The target was the antitoxin Xre/MbcA/ParS-like toxin-binding domain-containing protein from an unclassified Mesorhizobium.

Target sequence: MTLTTTESALRLERISTMANRVFGNHEKAQRWLRKRSRVLNDAPIDLLQSATGATLVEEELNRIGYGIVV

Starting nanobody (VHH), numbered sequentially along the chain: EVQLVESGGGLVQPGRSLTLSCAASGFTVKNYIIGWYRQAPGKQRELVALIFSGLELYADSVKGRFTISRDNAKNSIYLQMNSLRPEDTALYYCAKYERDGWKPDGPREEYWGQGTQVTVSS

The predicted pose of the binder on its target:
């Protein structure tokens, strides 16, 4: 797997923006993105290397965001 | 005007290290995705590393050897390249990514530097 397109840039921007919004704190978002997630069975940052992994990360952020709002 | 100026390239032997610098003006680096890209002769330009909001992504070919970093005070982005190999030989560019004004597939002079040459050879 290589980063030969700007698709990785778009994933990083989208996920970083979502995480910052969900956690409301840049430091917390970074911590979550770099720590192995029990739900995802990987660190979110490592999953972002592929479109499939990025979708899993986005779905998990949506679930967390829904729980915070509710 | 957005400007990106790369520096730090050179001719080095395999296994050695170089640090590339990207000095930005006209925008604040911490607010945007900044990437290092490279283009070897006869090949397509490829993404090497990205940084945004303290997160970094790397191409598999450089992971573990290259480190991207940001210095907000100097408004600059760096690429530390260790354990250099001949296949790392390329013209290295830094580029500002922005959805509204940036096209993914090619350099734009407003959003790309002129590049700095890295040559890894005996």
């Amino acid at each position: 797997m290589t980063l030969t397109t700007t698709e990785s840039a778009l994933r990083l921007e989208r996920i970083s923006t979502m995480a910052n919004r969900v956690f409301g704190n840049h430091e917390k978002a970074q911590r979550w993105l770099r720590k192995r997630s029990r739900v995802l069975n990987d660190a979110p940052i490592d999953l972002l290397q592929s479109a499939t992994g990025a979708t899993l990360v986005e779905e998990e952020l949506n679930r967390i965001g829904y729980g915070i709002v509710v | 005007e957005v400007q990106l100026v790369e520096s730090g390239g050179g001719l080095v032997q395999p296994g050695r290290s170089l640090t590339l610098s990207c000095a930005a003006s006209g925008f604040t680096v911490k607010n945007y995705i900044i990437g290092w890209y490279r283009q070897a002769p006869g090949k397509q330009r490829e993404l090497v590393a990205l940084i945004f909001s303290g997160l970094e992504l790397y191409a598999d070919s450089v992971k573990g050897r290259f480190t991207i970093s940001r210095d907000n005070a100097k408004n600059s982005i760096y690429l530390q390249m260790n354990s250099l190999r001949p296949e790392d030989t390329a013209l290295y560019y830094c580029a500002k990514y922005e959805r509204d004004g940036w096209k993914p597939d090619g350099p734009r002079e407003e959003y790309w530097g002129q590049g700095t040459q890295v040559t890894v050879s005996s």

All structures were predicted, and the binding outcomes were computed from them rather than measured.

## Design 1

The starting nanobody, the first template, received Leu57→Tyr in CDR2 and Pro104→Ser in CDR3. Leu57 had packed against target Ser8, Leu12 and Leu48, while Pro104 had grazed target Thr6. The variant was predicted to bind the target less well than the template. It could not be placed with confidence and was dropped. A larger, more polar tyrosine may have suited the leucine-lined patch poorly, although neither change was isolated.

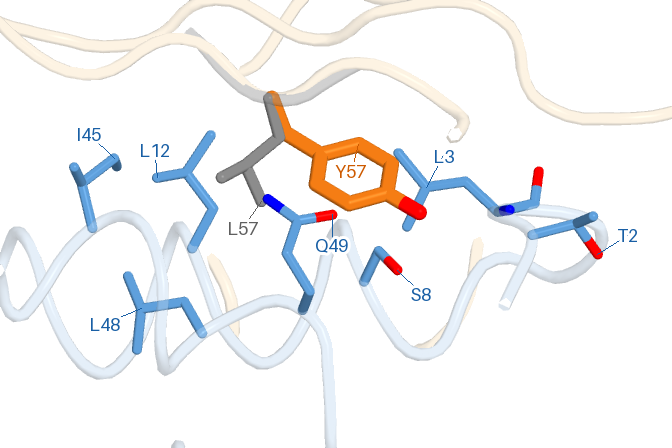
Leu57→Tyr overlaid on the template pose, with the old side chain gray, the new one orange, and target residues including Ser8, Leu12 and Leu48 blue. In every panel, a dashed line is a polar contact in that particular model; only those that persist from model to model count as bonds in the text.

## Design 2

Arg108→Leu replaced a CDR3 residue that had no consistent target contact. With this change applied, predicted binding stayed about level, and the template was retained. Leu108 reached target Ala9 and Leu10, and binder Tyr37 and Trp112 engaged target Thr5. Binder Leu50 and Trp102, however, lost contact with target Leu12 and Thr6, respectively, so gains and losses may have cancelled.

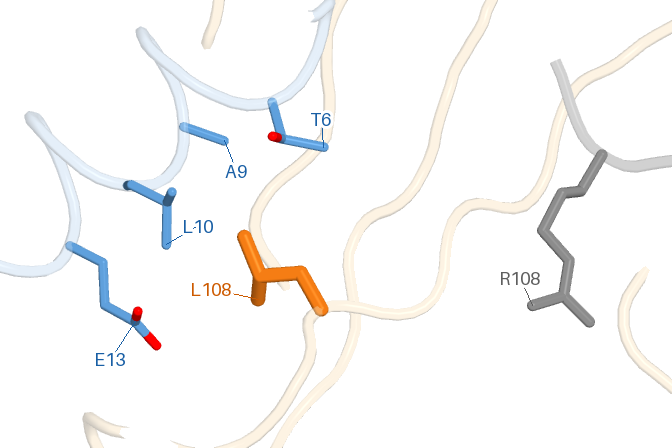
Arg108→Leu near target Ala9 and Leu10, with the template overlaid on the new pose.

## Design 3

Phe52→Leu removed a CDR2 ring that had rested on target Leu12, Glu13 and Ser16. The computed effect on binding was a decrease. No reliable binding mode emerged, and Phe52 stayed. In this template, the broad ring may have been needed to seat CDR2 on the target helix.

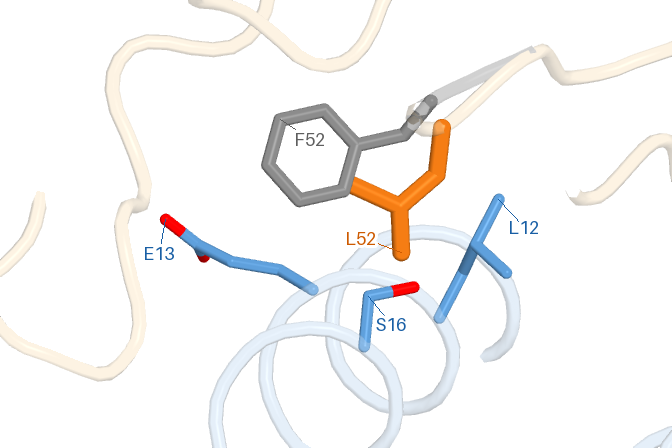
Phe52→Leu overlaid on the template pose beside target Leu12, Glu13 and Ser16.

## Design 4

This design combined Leu55→Trp, Glu56→Phe, Leu57→Phe and Pro104→Leu. In CDR2, Leu55 had contacted target Leu12, Leu33 and Ile45, Glu56 had formed a salt bridge with target Arg34, and Leu57 had met target Ser8, Leu12 and Leu48. Pro104 had brushed target Thr6. The variant was modelled as a poorer binder than the template, had no dependable placement and was discarded. Three adjacent aromatics may have crowded a surface fitted by leucines, besides removing the charge pair.

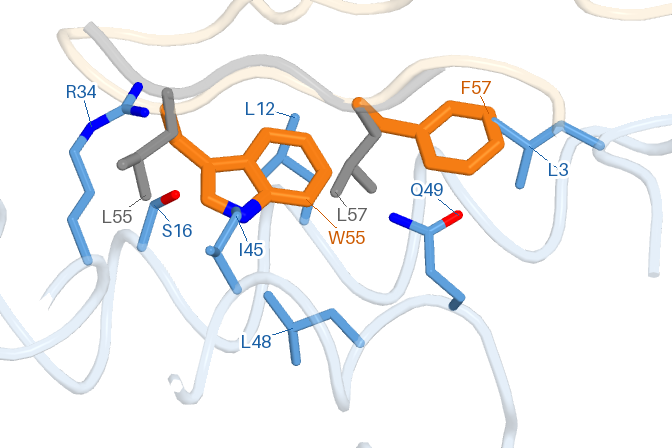
Leu55→Trp and Leu57→Phe overlaid on the template pose near target Leu12, Arg34, Ile45 and Leu48.

## Design 5

Glu56→Lys reversed the charge facing target Arg34, and Leu57→Phe enlarged the side chain against target Ser8, Leu12 and Leu48. When both were applied, predicted binding went down. The complex was uncertain, and neither change was kept. Charge repulsion was one possible cause, but all three designs with an aromatic at binder position 57 had fared worse, always alongside other changes.

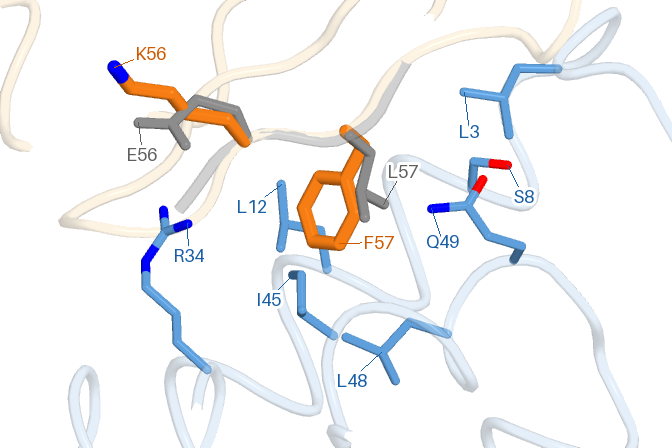
Leu57→Phe and Glu56→Lys overlaid on the template pose near target Leu12, Arg34 and Leu48.

## Design 6

Tyr97→Phe removed the hydroxyl from a CDR3 residue lying against target Ala9. The predicted result was a loss of binding strength. No trustworthy pose was found, and tyrosine was retained. The hydroxyl appeared to matter, although the template's packing contact did not show why.

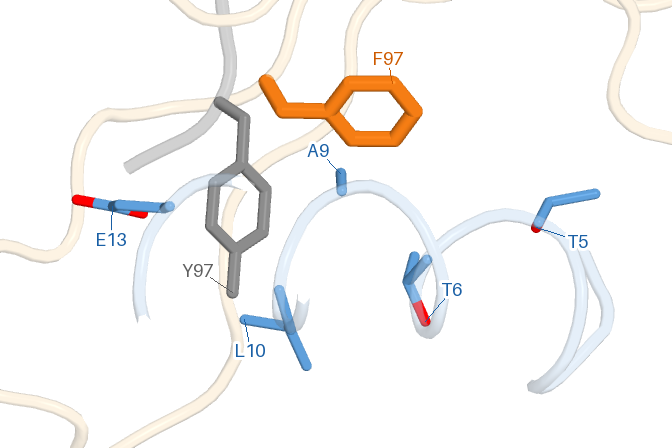
Tyr97→Phe beside target Thr5, Thr6 and Ala9.

## Design 7

Ser53→Asp altered a CDR2 residue whose backbone had hydrogen-bonded to target Gln30. Against the target, this variant was predicted to be a far better binder than the template. Asp53 kept that bond, added hydrogen bonds to target Ser16, Asn20 and His26, and packed against the same serine and histidine. Binder Trp102 lost its contact with target Thr6. The carboxylate probably reached a cluster of hydrogen-bond donors that the shorter serine had left unused. This design became the template.

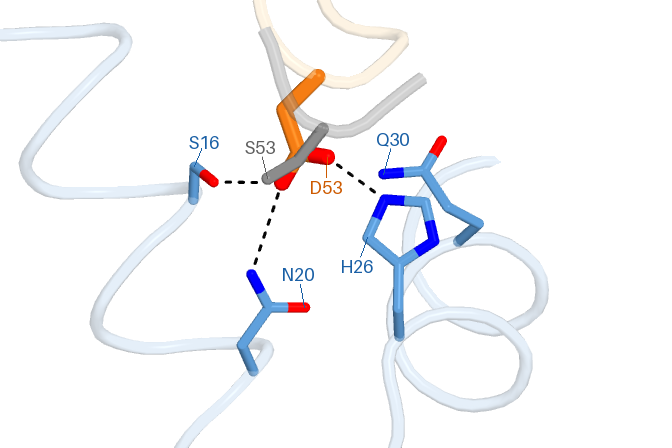
Ser53→Asp among target Ser16, Asn20, His26 and Gln30.

## Design 8

Arg108→Leu was made in the Asp53 template, where the arginine still lacked a regular partner. On applying it, computed binding fell, and the change was not kept. Leu108 again met target Ala9 and Leu10, but the nanobody shifted. New contacts included a salt bridge from binder Lys63 to target Asp46, while binder Asp53 and Leu55 lost packing against target Ser16 and Ile15, respectively. The shift may have cost CDR2 more than it gained elsewhere.

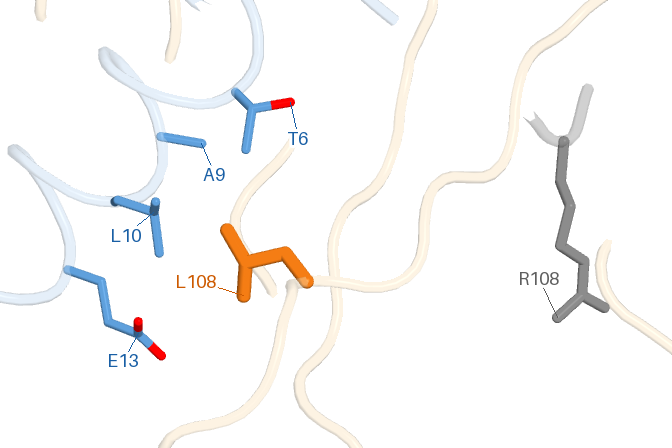
Arg108→Leu beside target Ala9 and Leu10, with the template overlaid on the new pose.

## Design 9

Ile33→Val in CDR1 accompanied Gly54→Leu, Leu55→Phe and Ala59→Val in CDR2. Ile33 had touched target Ala9 and Glu13, the Gly54 backbone had bonded to target Arg34, and Ala59 had grazed target Leu3. Leu55 had sat among target Leu12, Ile15, Ser16, Leu33, Ile45 and Leu48. The predicted effect on binding was a large decrease. The design lacked a credible pose and was dropped. Added bulk in the closely fitted CDR2 turn and reduced packing in CDR1 were both plausible causes.

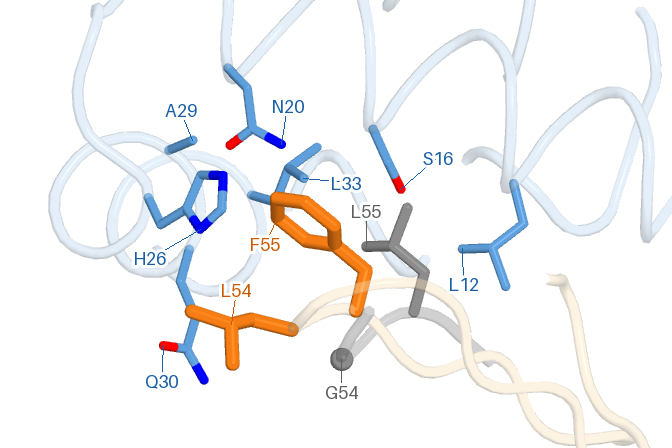
Leu55→Phe and Gly54→Leu near target Leu12, Ser16, Gln30 and Leu33.

## Design 10

Glu56→Lys was made alone. In this template, Glu56 had bonded to target Gln49 through its backbone and had no salt bridge. The variant was predicted to be about as good a binder as the template, which stayed in place. Lys56 preserved the bond, although binder Leu47 lost contact with target Leu3. A backbone interaction probably depended little on side-chain charge.

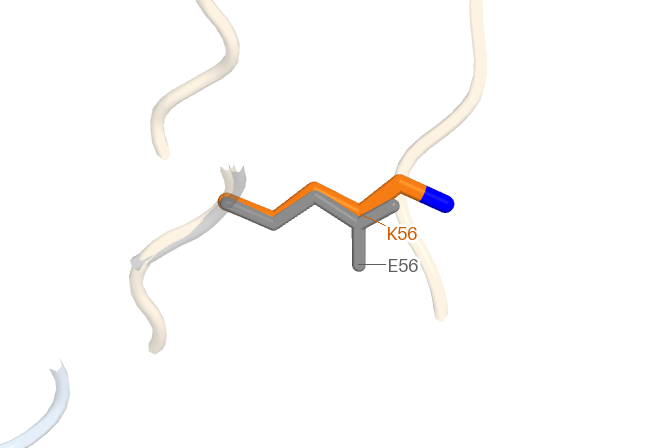
Glu56→Lys, with no target residue close enough to be drawn.

## Design 11

Lys30→Ser in CDR1 was paired with Arg108→Leu; neither old residue had held a persistent target contact. With the pair introduced, modelled binding declined, and the template stood. Leu108 contacted target Thr6, Ala9 and Leu10, the pose moved, and binder Asp53 again lost packing against target Ser16. The resemblance to design 8 suggested that Ser30 did little to offset the leucine's effect.

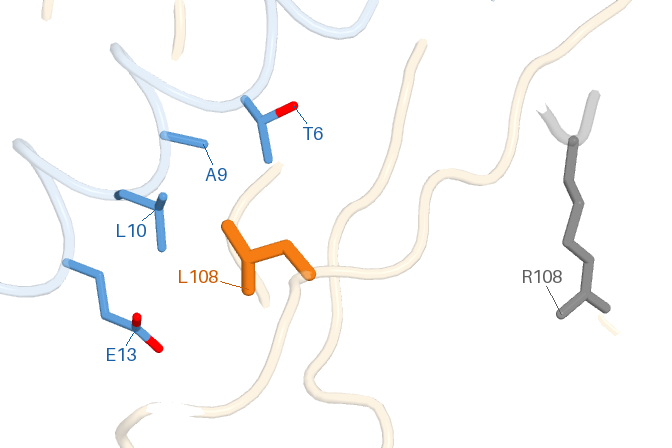
Arg108→Leu near target Thr6, Ala9 and Leu10, with the template overlaid on the new pose.

## Design 12

Ile33→Trp and Phe52→Trp enlarged two residues facing the same helix. Ile33 had contacted target Ala9 and Glu13, and Phe52 target Leu12, Glu13 and Ser16. The computed result was a steep drop in binding. The nanobody could not be positioned reliably, and both changes were discarded. There was probably too little room for two indole rings against this stretch of helix.

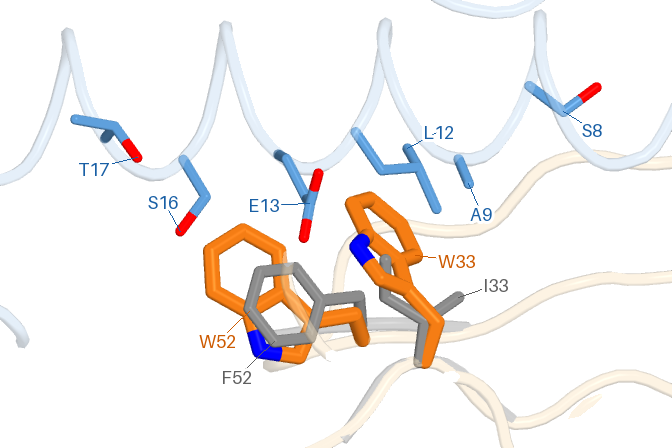
Phe52→Trp and Ile33→Trp overlaid on the template pose near target Ala9, Leu12, Glu13 and Ser16.

## Design 13

Lys30→Ser, Phe52→Leu, Trp102→Gly and Arg108→Leu were introduced together. Of the old residues, only Phe52 had consistently touched the target, at Leu12, Glu13 and Ser16. The variant was predicted to bind the target better than the template, and all four changes were carried forward.

In a shifted pose, Leu52 touched only target Leu12, and Leu108 covered target Ala9 and Leu10. Framework Tyr37 switched its hydrogen bond to the backbone of target Thr5, against which binder Arg45 now packed. Binder Gly54 gained a backbone bond to target Gln30, while binder Asp53 lost its bond to target Ser16. Only Phe52→Leu and Trp102→Gly separated this design from design 11, so one or both smaller residues may have let the nanobody settle with Leu108 engaged. The contrast with design 3 suggested that the effect of Leu52 depended on context.

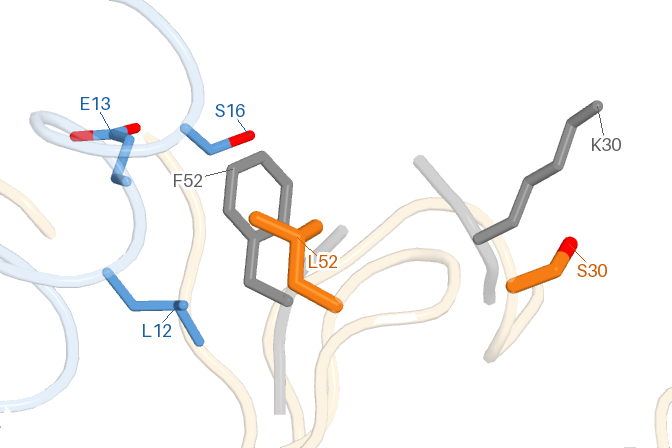
Phe52→Leu and Lys30→Ser, with target Leu12, Glu13 and Ser16.

## Design 14

Leu50→Met lengthened a CDR2 side chain that had rested on target Ser8 and Ala9. Once it was applied, predicted binding fell sharply, so leucine was retained. Met50 kept both contacts and added target Leu12, and hydrogen bonds were both gained and lost elsewhere in CDR2. These contacts did not explain the decline; the more flexible methionine may have been costlier to hold in place.

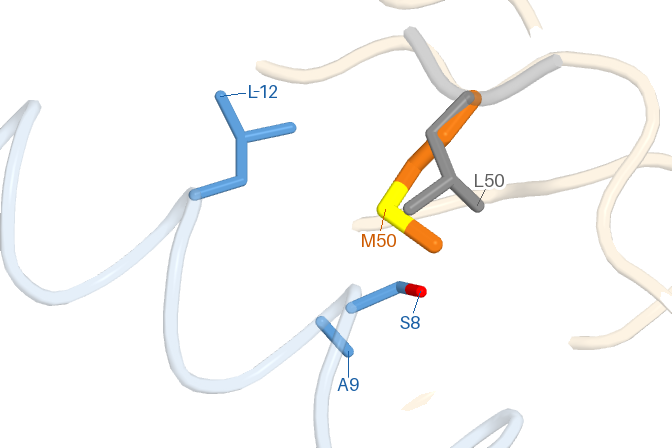
Leu50→Met against target Ser8, Ala9 and Leu12.

## Design 15

Glu56→Lys was combined with Gly101→Pro in CDR3. Glu56 had only skimmed target Ile45, and Gly101 had no lasting contact. The predicted effect on binding was an increase, and this design became the template. Neither new residue added a contact, but binder Leu50 regained target Leu12, while binder Glu110 lost a hydrogen bond to target Thr5. Proline may have stiffened CDR3, although a contribution from Lys56, neutral in an earlier template, could not be excluded.

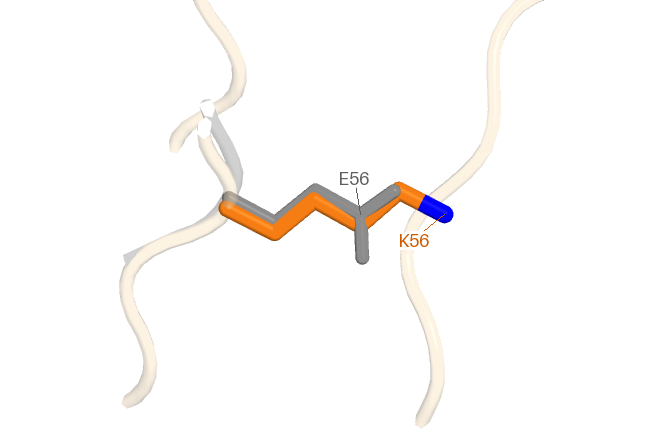
Glu56→Lys, with no target residue near enough to appear.

## Design 16

Leu55→Ile was made with Arg99→Ile in CDR3. Leu55 had nestled among target Leu12, Gln30, Leu33, Arg34 and Ile45, and Arg99 had formed a salt bridge with target Glu13. The variant was computed to be a much poorer binder than the template, gave no convincing complex and was dropped. Loss of the charge pair, a poor fit of β-branched isoleucine in the pocket, or both could have been responsible.

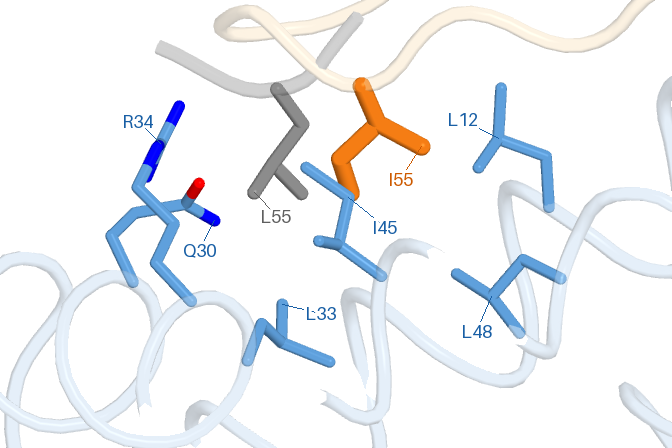
Leu55→Ile among target Leu12, Gln30, Leu33, Arg34 and Ile45.

## Design 17

Ile34→Met altered a CDR1 residue with no sustained target contact. With methionine in place, predicted binding went up, and the change entered the template. Met34 also stayed off the interface, but binder Glu110 recovered its hydrogen bond to target Thr5. This position usually points into the nanobody core, so the benefit may have come indirectly from repacking beneath the loops.

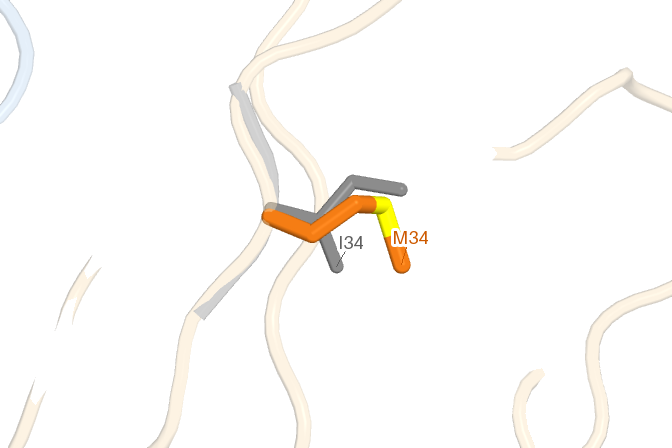
Ile34→Met, with no target residue within drawing distance.

## Design 18

Ile33→Val shortened a side chain that had packed against target Ala9, Leu12 and Glu13. The computed effect on binding was a large decrease, and isoleucine was kept. Val33 no longer reached target Leu12, and binder Glu110 lost packing against target Thr6. The missing carbon probably left a gap in the hydrophobic centre of the interface.

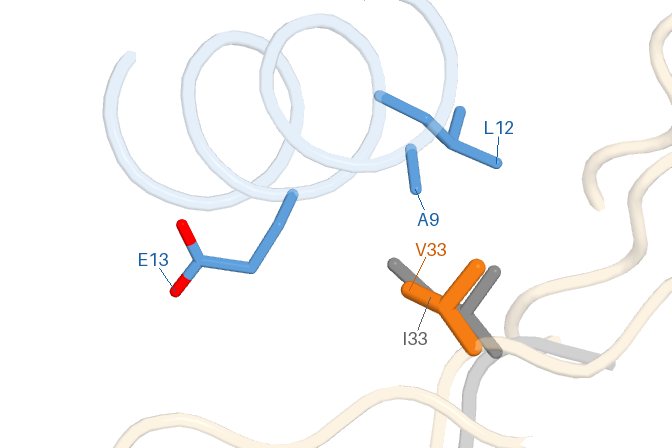
Ile33→Val beside target Ala9, Leu12 and Glu13.

## Design 19

Glu110→Phe replaced a CDR3 residue that had lain against target Met1 and Thr6 and hydrogen-bonded to target Thr5. The variant was predicted to bind the target far less well than the template and was not kept. Phe110 touched only target Thr6, while binder Arg45 lost its packing and binder Tyr97 its hydrogen bond at target Thr5. A ring unable to replace the carboxylate's hydrogen bond probably unsettled this polar network.

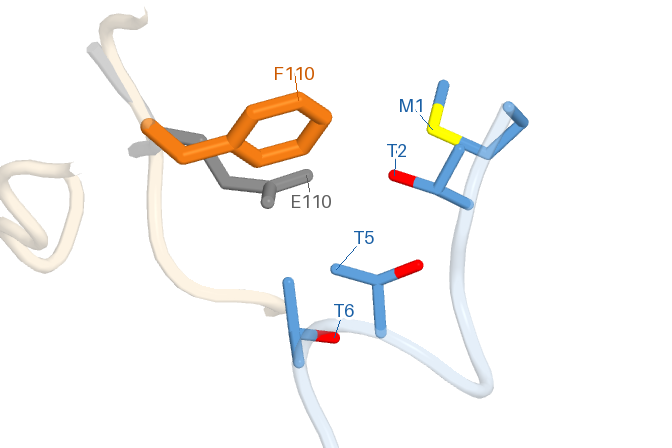
Glu110→Phe near target Met1, Thr2, Thr5 and Thr6.

## Final design and target preferences

Design 17 was the best overall and was predicted to bind far better than the starting nanobody, with a confidently modelled interface. It carried Lys30→Ser, Ile34→Met, Phe52→Leu, Ser53→Asp, Glu56→Lys, Gly101→Pro, Trp102→Gly and Arg108→Leu.

Final sequence: EVQLVESGGGLVQPGRSLTLSCAASGFTVSNYIMGWYRQAPGKQRELVALILDGLKLYADSVKGRFTISRDNAKNSIYLQMNSLRPEDTALYYCAKYERDPGKPDGPLEEYWGQGTQVTVSS

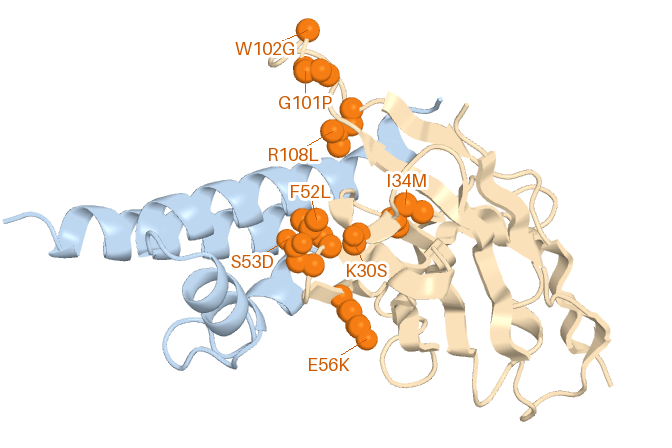
The final complex, with the target pale blue, the binder pale orange and side chains that differ from the start shown as orange spheres.

The predictions favored closely fitted aliphatic side chains along the target helix bearing Ala9 and Leu12, supplied by binder Ile33, Leu50, Leu52 and Leu108. The last two were favored only within a combination of changes. Binder Leu55 filled the adjoining pocket formed by target Leu12, Leu33 and Ile45, and binder Leu57 covered target Leu48 and Gln49.

Around this core, the predictions favored matched polar groups. Aspartate at binder position 53 gave the one large gain and stayed against target His26, although its initial hydrogen bonds did not persist. Binder Arg99 and Lys63 paired with target Glu13 and Asp46, respectively, and binder Asp60 bonded to target Gln49. Target Thr5 was held by hydrogen bonds from binder Tyr37, Tyr97 and Glu110 and by packing from binder Arg45 and Trp112. Away from the interface, methionine was preferred at binder position 34.

As single changes in the binder, the predictions disfavored valine at 33, methionine at 50, and phenylalanine at 97 or 110. On the less direct evidence of combined changes, they also argued against aromatics at 55 or 57, tryptophans at 33 and 52, bulk at 54, and isoleucines at 55 and 99.